A nanobody against FtsE, one round at a time

The target is the bacterial cell division ATP-binding protein FtsE: MITIEGLSKTYAGTGRPALNDIALQIPKGAIYGILGRSGAGKSTLIRCLNLLERPTSGRILVNGQDITQLNKAALRDYRLRTGMIFQHFNLLHARTVADNVAVPLEIAGVPRAAREARVRELLELVDLSEKAAAFPSQLSGGQKQRVGIARALAARPEVLLCDEATSALDPETTASVLALLADINQRLNLTIVLITHQLEVVKTICDHAALLEQGEIVESGKLADLLVTPWSRLRQSLLHDPQAEQEFLTRHGVQGRPLCGVA

The starting design is a 121-residue nanobody: QVQLQESGGGLVQPGGSLRLSCAASGRISDDDVLSWFRQAPGKEREFVAVAAGAGSFTFYADSVQGRFTVSRDDAKNTVYLQMNSLKPEDTAVYYCAIKKGGDYGDDYEYWGQGTQVTVSA

Predicted complex (target, then binder):
């Protein structure tokens, strides 16, 4: 469980905080989506969660421990327990797929034989066993993201942090990667926090969501509760809009025309 | 230079528990990697558990996950292996090993002489 308390971040030389008094609770085992437009503070927030950015004030409790107070060695251990998945993959191009997946275990000092066994298991999980010896340049974007997911799982983390993990992928590949993440959440009871600007991602796999605007949490909660709340902005955005479909058909002059080939 | 001495092995019934200790003659620092290995008769030595960093990160072989717990007490220069729900397959000589300071290769620099664990009715 992640608890964010009064979290603020102001960059030096700016008159406006990037994050302002963020409060959020992420339940253990949830797929929690944080939705926002460009400039809303999403990247700052996720970077604070793994301490790539240090907040100006407030604290972040992970399983009751304030990660803002960790020393260097403890922070390294925290980062091993927190997997990170990036929009642009962030793979080591001079290393094989297998070697990329092994990096967290190398850092942790896991012996070679145990690393190799774990990597084999993970490549099976993400359906890339035949690509173990390949290099990142030989992979599609979807395959690169699957390597990133396997790497993030290597040290058996408690949390996955996904920073726009599907934004560089086409829709079919996006659906495939989201299905893998949902399967991992269910099978491993893993907490997943995803940052996205895409409503479809939230709709497809999240059970909780928050709306982030101009550094503030505007709305948050369990989607089941939000979807029955008429004034919820997330509900209004996530539910299908028949008016928009009708306007699309009208714009192309096909409103009322029968479907071709249907018997 | 670090010398390691394991203790706490013995004979135990299936389902029983043992706690192994490994005393180090030198200082254990936050950057050291502390591991347990085991070797059954006629088999290759295999990884059991590792305790890394400040002691907050642990990782286990699949065969012992959920049954064994590694811990370290850096003030006493000691690492422990709590073994619960022991099975006959856990019968082996157990070794403590340390890899000093960070970034060196795959090999552990210092090893204990081992302690025998036997699980039988």
């Amino acid at each position: 469980m992640i608890t964010i308390e009064g979290l603020s971040k102001t960059y030096a030389g700016t008159g406006r905080p990037a994050l302002n008094d963020i409060a959020l609770q992420i339940p253990k085992g949830a797929i929690y989506g944080i939705l926002g437009r460009s400039g809303a503070g999403k990247s700052t927030l996720i970077r604070c969660l793994n301490l790539l950015e240090r907040p100006t004030s407030g604290r972040i409790l992970v399983n009751g421990q304030d990660i803002t107070q960790l020393n260097k060695a403890a922070l390294r251990d925290y980062r091993l327990r927190t997997g990170m998945i990036f929009q642009h993959f962030n793979l080591l191009h001079a290393r094989t797929v297998a070697d990329n997946v092994a990096v967290p275990l190398e850092i942790a000092g896991v012996p070679r034989a145990a690393r190799e066994a774990r990597v084999r298991e993970l490549l099976e999980l993400v359906d890339l066993s035949e690509k173990a010896a390949a290099f990142p340049s030989q992979l599609s974007g979807g395959q690169k993201q699957r390597v990133g997911i396997a790497r993030a799982l290597a040290a058996r983390p408690e949390v996955l942090l996904c920073d726009e993990a599907t934004s560089a992928l086409d829709p079919e590949t996006t659906a495939s990667v989201l299905a893998l993440l949902a399967d991992i959440n269910q099978r491993l009871n893993l907490t997943i926090v995803l940052i996205t600007h895409q409503l479809e991602v939230v709709k497809t796999i999240c059970d909780h969501a928050a709306l982030l605007e101009q550094g503030e949490i505007v709305e948050s909660g369990k989607l089941a509760d939000l979807l029955v709340t008429p004034w919820s902005r997330l509900r209004q955005s996530l539910l299908h809009d028949p008016q928009a479909e009708q306007e699309f058909l009208t714009r192309h002059g096909v409103q009322g025309r029968p479907l071709c080939g249907v018997a | 230079q670090v010398q390691l001495q394991e203790s706490g092995g013995g004979l135990v019934q299936p389902g029983g528990s043992l706690r192994l200790s490994c005393a180090a003659s030198g200082r254990i620092s936050d950057d050291d990697v502390l591991s347990w290995f085991r070797q059954a008769p006629g088999k290759e030595r295999e990884f059991v558990a590792v305790a890394a960093g400040a002691g907050s990160f642990t990782f286990y072989a699949d065969s012992v996950q959920g049954r064994f717990t590694v811990s370290r007490d850096d003030a006493k220069n000691t690492v422990y292996l709590q073994m619960n729900s022991l099975k006959p397959e856990d019968t082996a000589v157990y070794y403590c090993a340390i890899k000093k300071g960070g970034d060196y290769g795959d090999d552990y620099e210092y090893w204990g002489q081992g302690t025998q664990v036997t699980v039988s009715a």

The site on FtsE is largely helical, with one stretch from Lys72 to Arg81, another from Leu105 to Glu121, and a turn at Ala154 to Arg156. The nanobody's CDR2 lies against the target's Asp77, Leu80, Arg81 and Ala155. Its framework residues Phe37 and Phe47 cover the target's Pro111, while Asp106 in CDR3 forms salt bridges with the target's Arg112 and Arg115. Numbering is sequential along each chain, with no antibody scheme applied.

All structures and binding effects here come from computation, not experiment. Each round mutates the reference, meaning the best design so far, and is compared with it.

Round 1 makes S56P in CDR2, and predicted binding is weaker. The binder's Ser56 hydrogen bonds to the target's Asp77 and, through its backbone, to Arg81. Proline loses both bonds and only grazes Asp77. With no hydroxyl or backbone NH and little flexibility, it seems poorly suited to this polar spot.

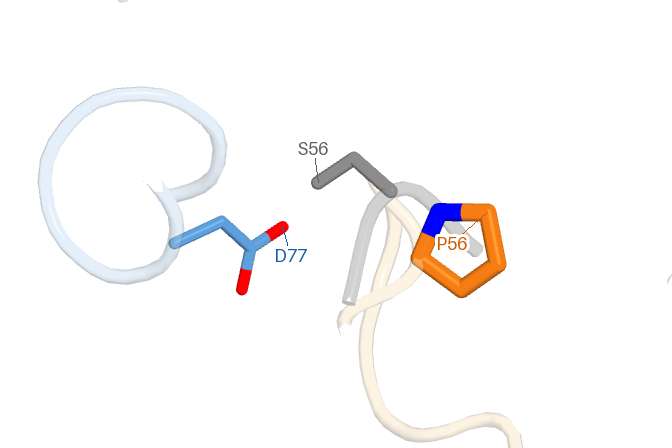
S56P near the target's Asp77, with the old binder laid onto the new pose, the old side chain in gray, the new one in orange and target residues in blue. Throughout, dashed lines are the polar contacts of just the one model drawn; the description keeps to bonds found in a majority of the models.

Round 2 tries the neighboring G55A, which underperforms in silico. The binder's Gly55 has no stable contact with FtsE, and alanine merely brushes the target's Asp77. The contacts do not explain the loss, though the loop may need a backbone shape that glycine adopts more easily.

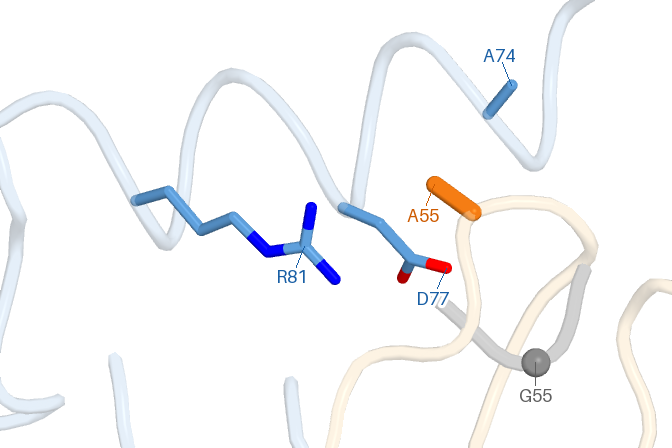
G55A beside the target's Ala74, Asp77 and Arg81, with the old binder laid onto the new pose.

In round 3, F57Y is predicted to strengthen binding. This CDR2 ring sits among the target's Asp77, Leu80, Arg81, Ala108 and Ala155. Tyrosine keeps all that packing and adds a hydrogen bond to the Ala155 backbone, so its hydroxyl probably anchors a ring that already fits. The binder's Gly55 and Ser56 also gain backbone hydrogen bonds to the target's Asp77, and its Tyr104 settles against the target's Ile107. F57Y enters the reference.

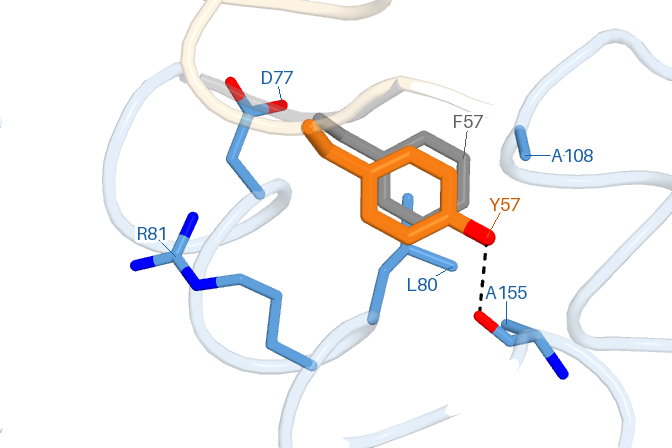
F57Y among the target's Asp77, Leu80, Arg81, Ala108 and Ala155.

Round 4 combines G53K+Y57N in CDR2, and computed binding drops sharply. The variant has no reliable pose, so its contacts cannot be read. Asparagine is too small to replace the packing of the binder's Tyr57, and lysine puts a positive charge where Gly53 skimmed the target's Arg76 and Asp77. Either change could be responsible, and neither is kept.

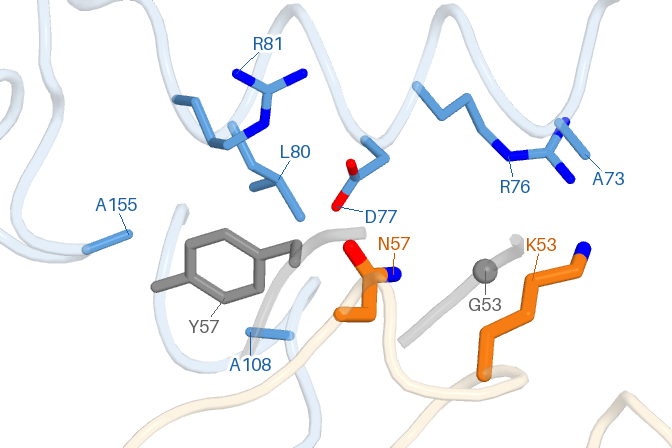
G53K+Y57N with the target's Ala73, Arg76, Asp77, Leu80, Arg81, Ala108 and Ala155.

Round 5 brings D30T to CDR1, leaving predicted binding about the same. Like aspartate, threonine rests on the target's Ala73. It adds a backbone hydrogen bond to the target's Arg76, while the binder's Tyr104 loses its packing on Ile107 of FtsE. The negative charge appears dispensable here, but the reference keeps Asp30.

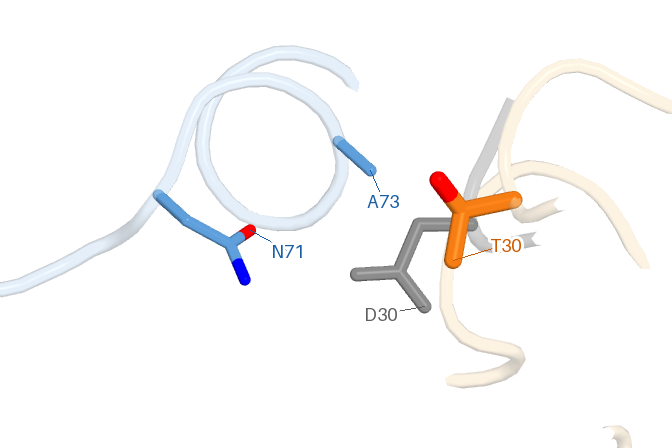
D30T next to the target's Asn71 and Ala73.

Round 6 pairs F59V+Y104H, which underperforms badly in silico. No dependable pose emerges. In the reference, Phe59 of CDR2 packs against the target's Leu105, Val110, Arg118, Ala155 and Arg156, and Tyr104 of CDR3 lies on the target's Glu106 and Ile107. Both replacements offer less nonpolar surface, but this round cannot divide the blame. Both are discarded.

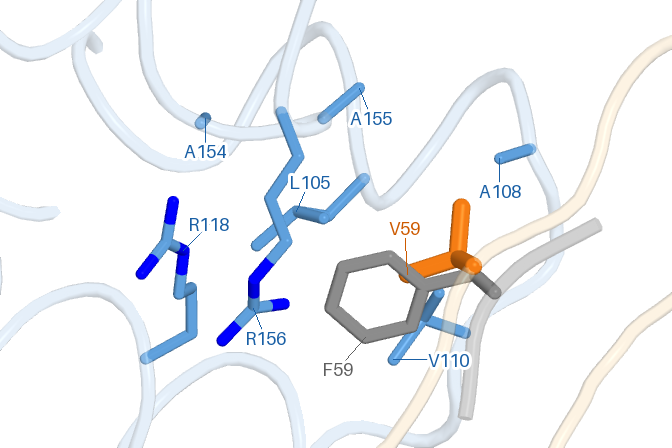
F59V facing the target's Leu105, Val110, Arg118, Ala155 and Arg156.

Round 7 makes F59Q alone, and predicted binding is much weaker. Again the pose is uncertain, this time after a single change at the binder's position 59. A flexible, polar amide is probably a poor substitute for a ring lying on leucine, valine, alanine and the aliphatic stems of two arginines. Lost packing here could account for round 6 too, although valine is never tested alone. Phe59 stays.

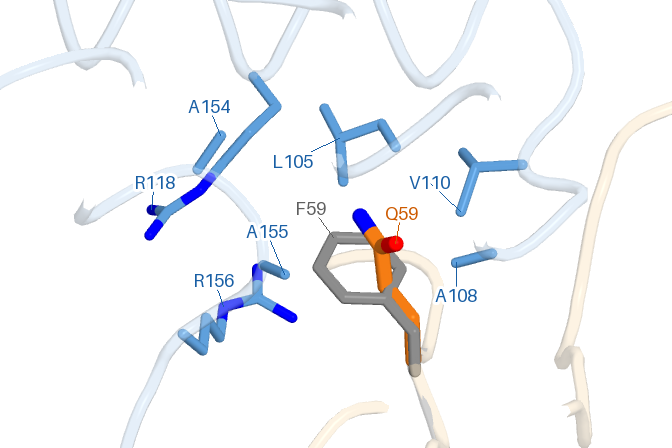
F59Q near the target's Leu105, Val110, Arg118, Ala155 and Arg156, with the variant laid onto the earlier design's pose.

With G53F in round 8, computed binding goes up substantially. Having no side chain, the binder's Gly53 hardly reaches FtsE. Phenylalanine packs against the target's Ala73, Arg76, Leu80 and Ile107, bridging two helices. It apparently fills an empty, largely nonpolar space, which more than offsets the binder's Tyr104 losing its own packing on that isoleucine. The reference now carries G53F+F57Y.

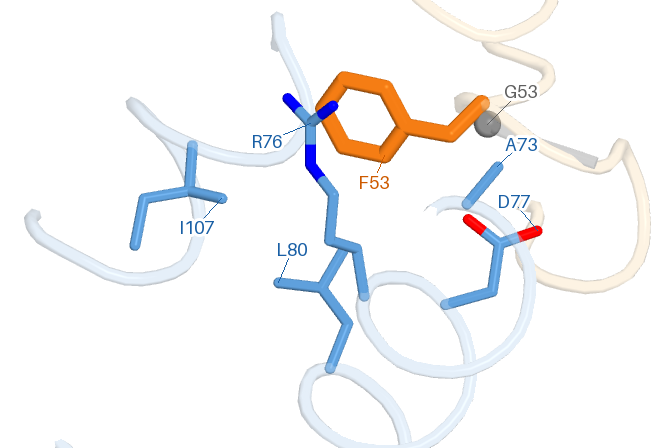
G53F among the target's Ala73, Arg76, Asp77, Leu80 and Ile107.

Round 9 places A54Y next door, a mutation expected to hurt binding. The binder's Ala54 already touches the target's Ala73 and Ala74 and makes a backbone hydrogen bond to Asp77. Tyrosine retains these and adds packing on Asp77, so the contacts give no clear reason for the decline. The ring may crowd a snug turn. Alanine is retained.

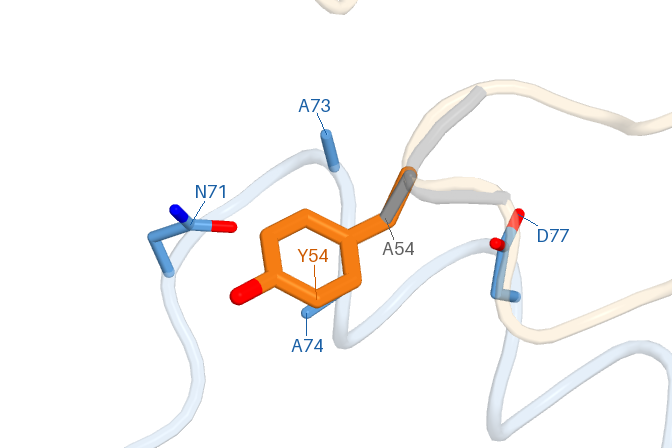
A54Y beside the target's Asn71, Ala73, Ala74 and Asp77.

In round 10, F53Y performs about as well as the reference in silico. The ring still lies on the target's Ala73, Arg76 and Ile107, and gains a hydrogen bond to the Ile107 backbone. It gives up Leu80, however, and the binder's Phe59 loses its packing on the target's Arg118. The gain and losses may cancel, showing that an extra hydroxyl need not pay. Phe53 remains.

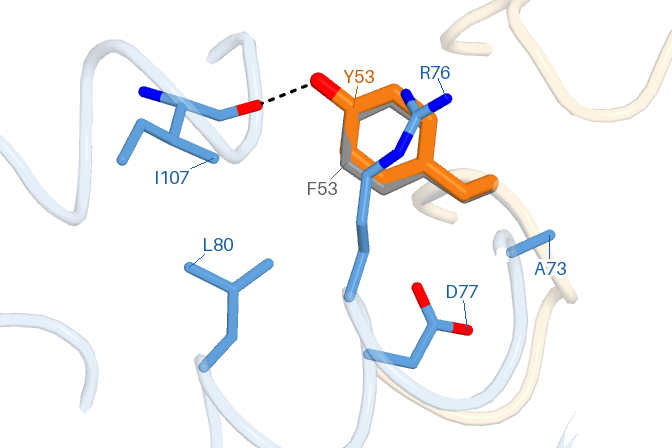
F53Y with the target's Ala73, Arg76, Asp77, Leu80 and Ile107.

Round 11 tests Y57L, which is predicted to weaken binding greatly. Leucine still contacts the target's Asp77, Leu80, Arg81 and Ala108, but loses both the packing and the hydrogen bond at Ala155. The binder's Ser56 also loses a hydrogen bond to the target's Arg81, and its Phe53 leaves the target's Ala73. New packing by the binder's Val33 and Ala52 on the target's Ala108 does not compensate. Position 57 seems to need an aromatic ring's reach as well as its nonpolar character, and Tyr57 stays.

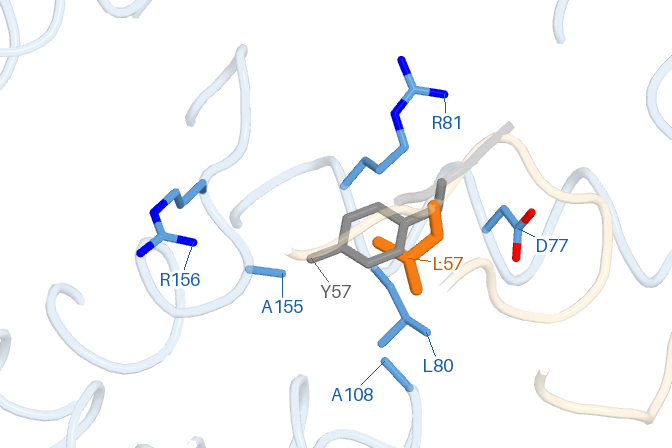
Y57L among the target's Asp77, Leu80, Arg81, Ala108, Ala155 and Arg156.

Round 12 introduces V33T+K99R, and the pair outperforms the reference in silico. In CDR1, Val33 only skims the target's Ala108 and Gly109, whereas threonine packs on Gly109. In CDR3, Lys99 has no lasting contact, whereas arginine hydrogen bonds to the backbone of the target's Glu106 and Ile107. Its guanidinium group is well suited to the carbonyls exposed at a helix end. The binder's Phe53, Asp106 and Tyr108 gain contacts too. Neither mutation is tested alone, so the credit belongs to the pair, and both are carried forward.

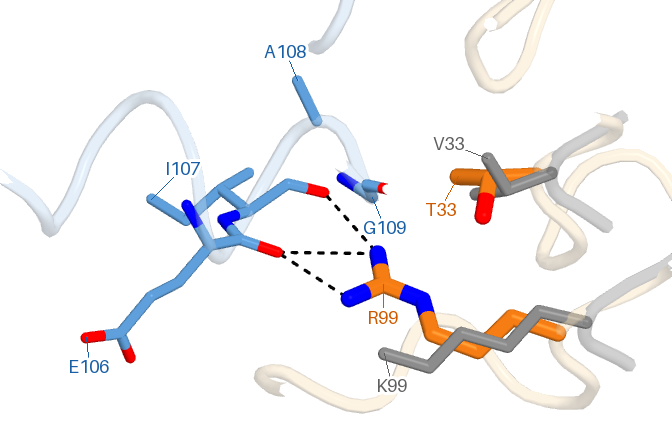
V33T+K99R along the target's Glu106, Ile107, Ala108 and Gly109.

Round 13 makes D103Y in CDR3, with essentially no change in computed binding. The aspartate has no consistent partner on FtsE, and tyrosine only brushes the target's Glu106. A ring apparently adds little without a surface to settle into, and the reference is unchanged.

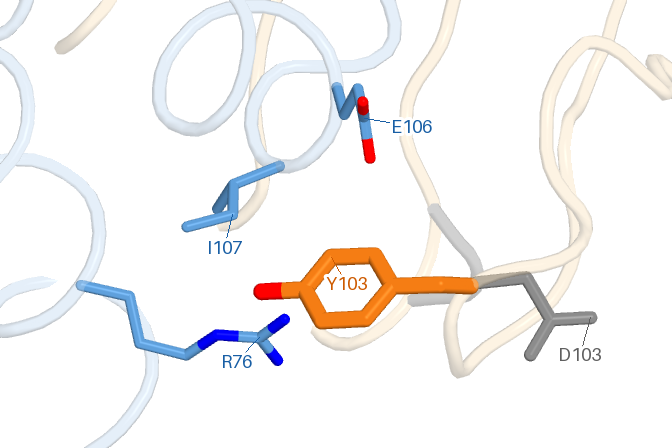
D103Y near the target's Arg76, Glu106 and Ile107.

For S29F+F53G in round 14, predicted binding is far weaker. Position 29 in CDR1 makes no steady contact as either residue. Glycine at 53 gives up the ring's packing on the target's Ala73, Arg76 and Ile107. The binder's Asp31 also loses a salt bridge to the target's Arg76, and its Thr33 and Ala54 lose packing, although its Asp30 gains a hydrogen bond to the target's Asn71. Round 8 points to the missing ring as the likely cause, but S29F may contribute. Neither is adopted.

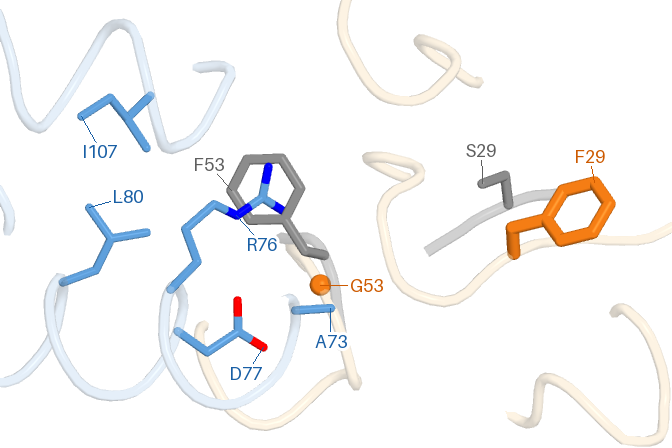
F53G, from the S29F+F53G variant, facing the target's Ala73, Arg76, Asp77, Leu80 and Ile107.

Round 15 tries V50Y in CDR2, and computed binding goes down steeply. Valine sits lightly against the target's Ala108, Gly109 and Val110. Tyrosine packs on Gly109, Val110 and Pro111 and hydrogen bonds to the Ala108 backbone, but the whole nanobody shifts. Despite new contacts elsewhere, the binder's Asp30, Asp31 and Thr33 lose their holds on the target's Ala73, Arg76 and Gly109, respectively. The ring probably acts as a wedge that lifts CDR1 away. Val50 is kept.

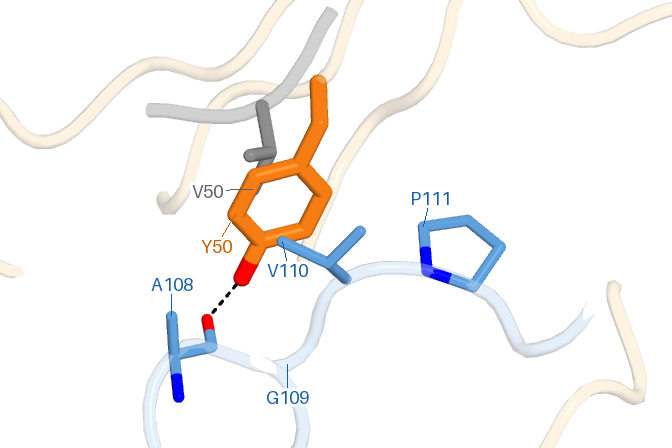
V50Y against the target's Ala108, Gly109, Val110 and Pro111.

Round 16 puts G105P into CDR3, and the effect on predicted binding is roughly neutral. Glycine grazes the target's Glu106, Val110 and Arg115, while proline makes no stable contact. The binder's Ser56 and Asp106 each lose a hydrogen bond, to the target's Arg81 and Arg112 respectively, at little apparent cost. The reference retains Gly105.

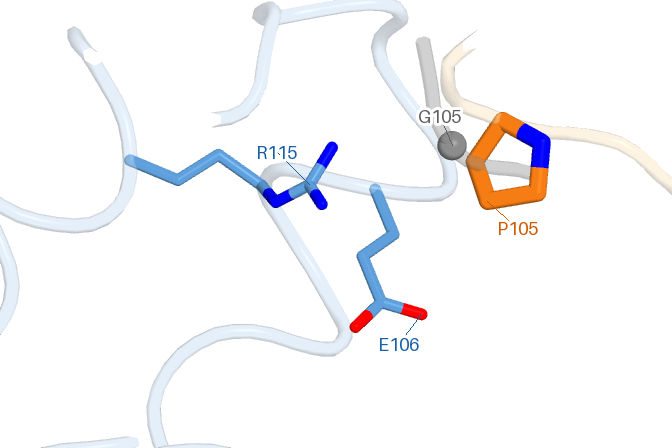
G105P near the target's Glu106 and Arg115.

The best design overall is the one from round 12, carrying V33T+G53F+F57Y+K99R. It far outperforms the starting nanobody in silico, and its interface is modelled with confidence.

Its sequence is: QVQLQESGGGLVQPGGSLRLSCAASGRISDDDTLSWFRQAPGKEREFVAVAAFAGSYTFYADSVQGRFTVSRDDAKNTVYLQMNSLKPEDTAVYYCAIRKGGDYGDDYEYWGQGTQVTVSA

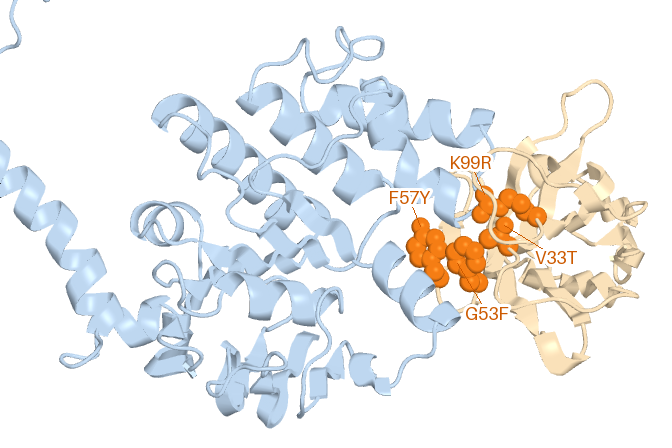
The whole final complex, with FtsE in pale blue, the nanobody in pale orange and side chains that differ from the start as orange spheres.

Against this site, the predictions favor a binder built around three aromatic side chains in CDR2. Position 53 takes phenylalanine or tyrosine against the target's Ala73, Arg76 and Ile107. Position 57 does best with tyrosine, which packs on the target's Leu80 and Arg81 and bonds to the Ala155 backbone. Position 59 favors phenylalanine over the target's Leu105 and Val110. Between the rings, the binder's small Ala54, Gly55 and Ser56 form a turn that hydrogen bonds to the target's Asp77.

Around that core, the predictions favor the binder's Thr33 and Arg99 together, facing the target's Glu106 to Gly109. The binder's Phe37 and Phe47 on the target's Pro111, and its salt bridges from Asp31, Asp62 and Asp106 to target arginines, are part of the modelled interface but are never tested by mutation. Binder positions 30, 103 and 105 tolerate the changes tried. What the predictions advise avoiding is a smaller, nonaromatic residue in place of any of the three rings, proline at 56, and added bulk at 50, 54 or 55.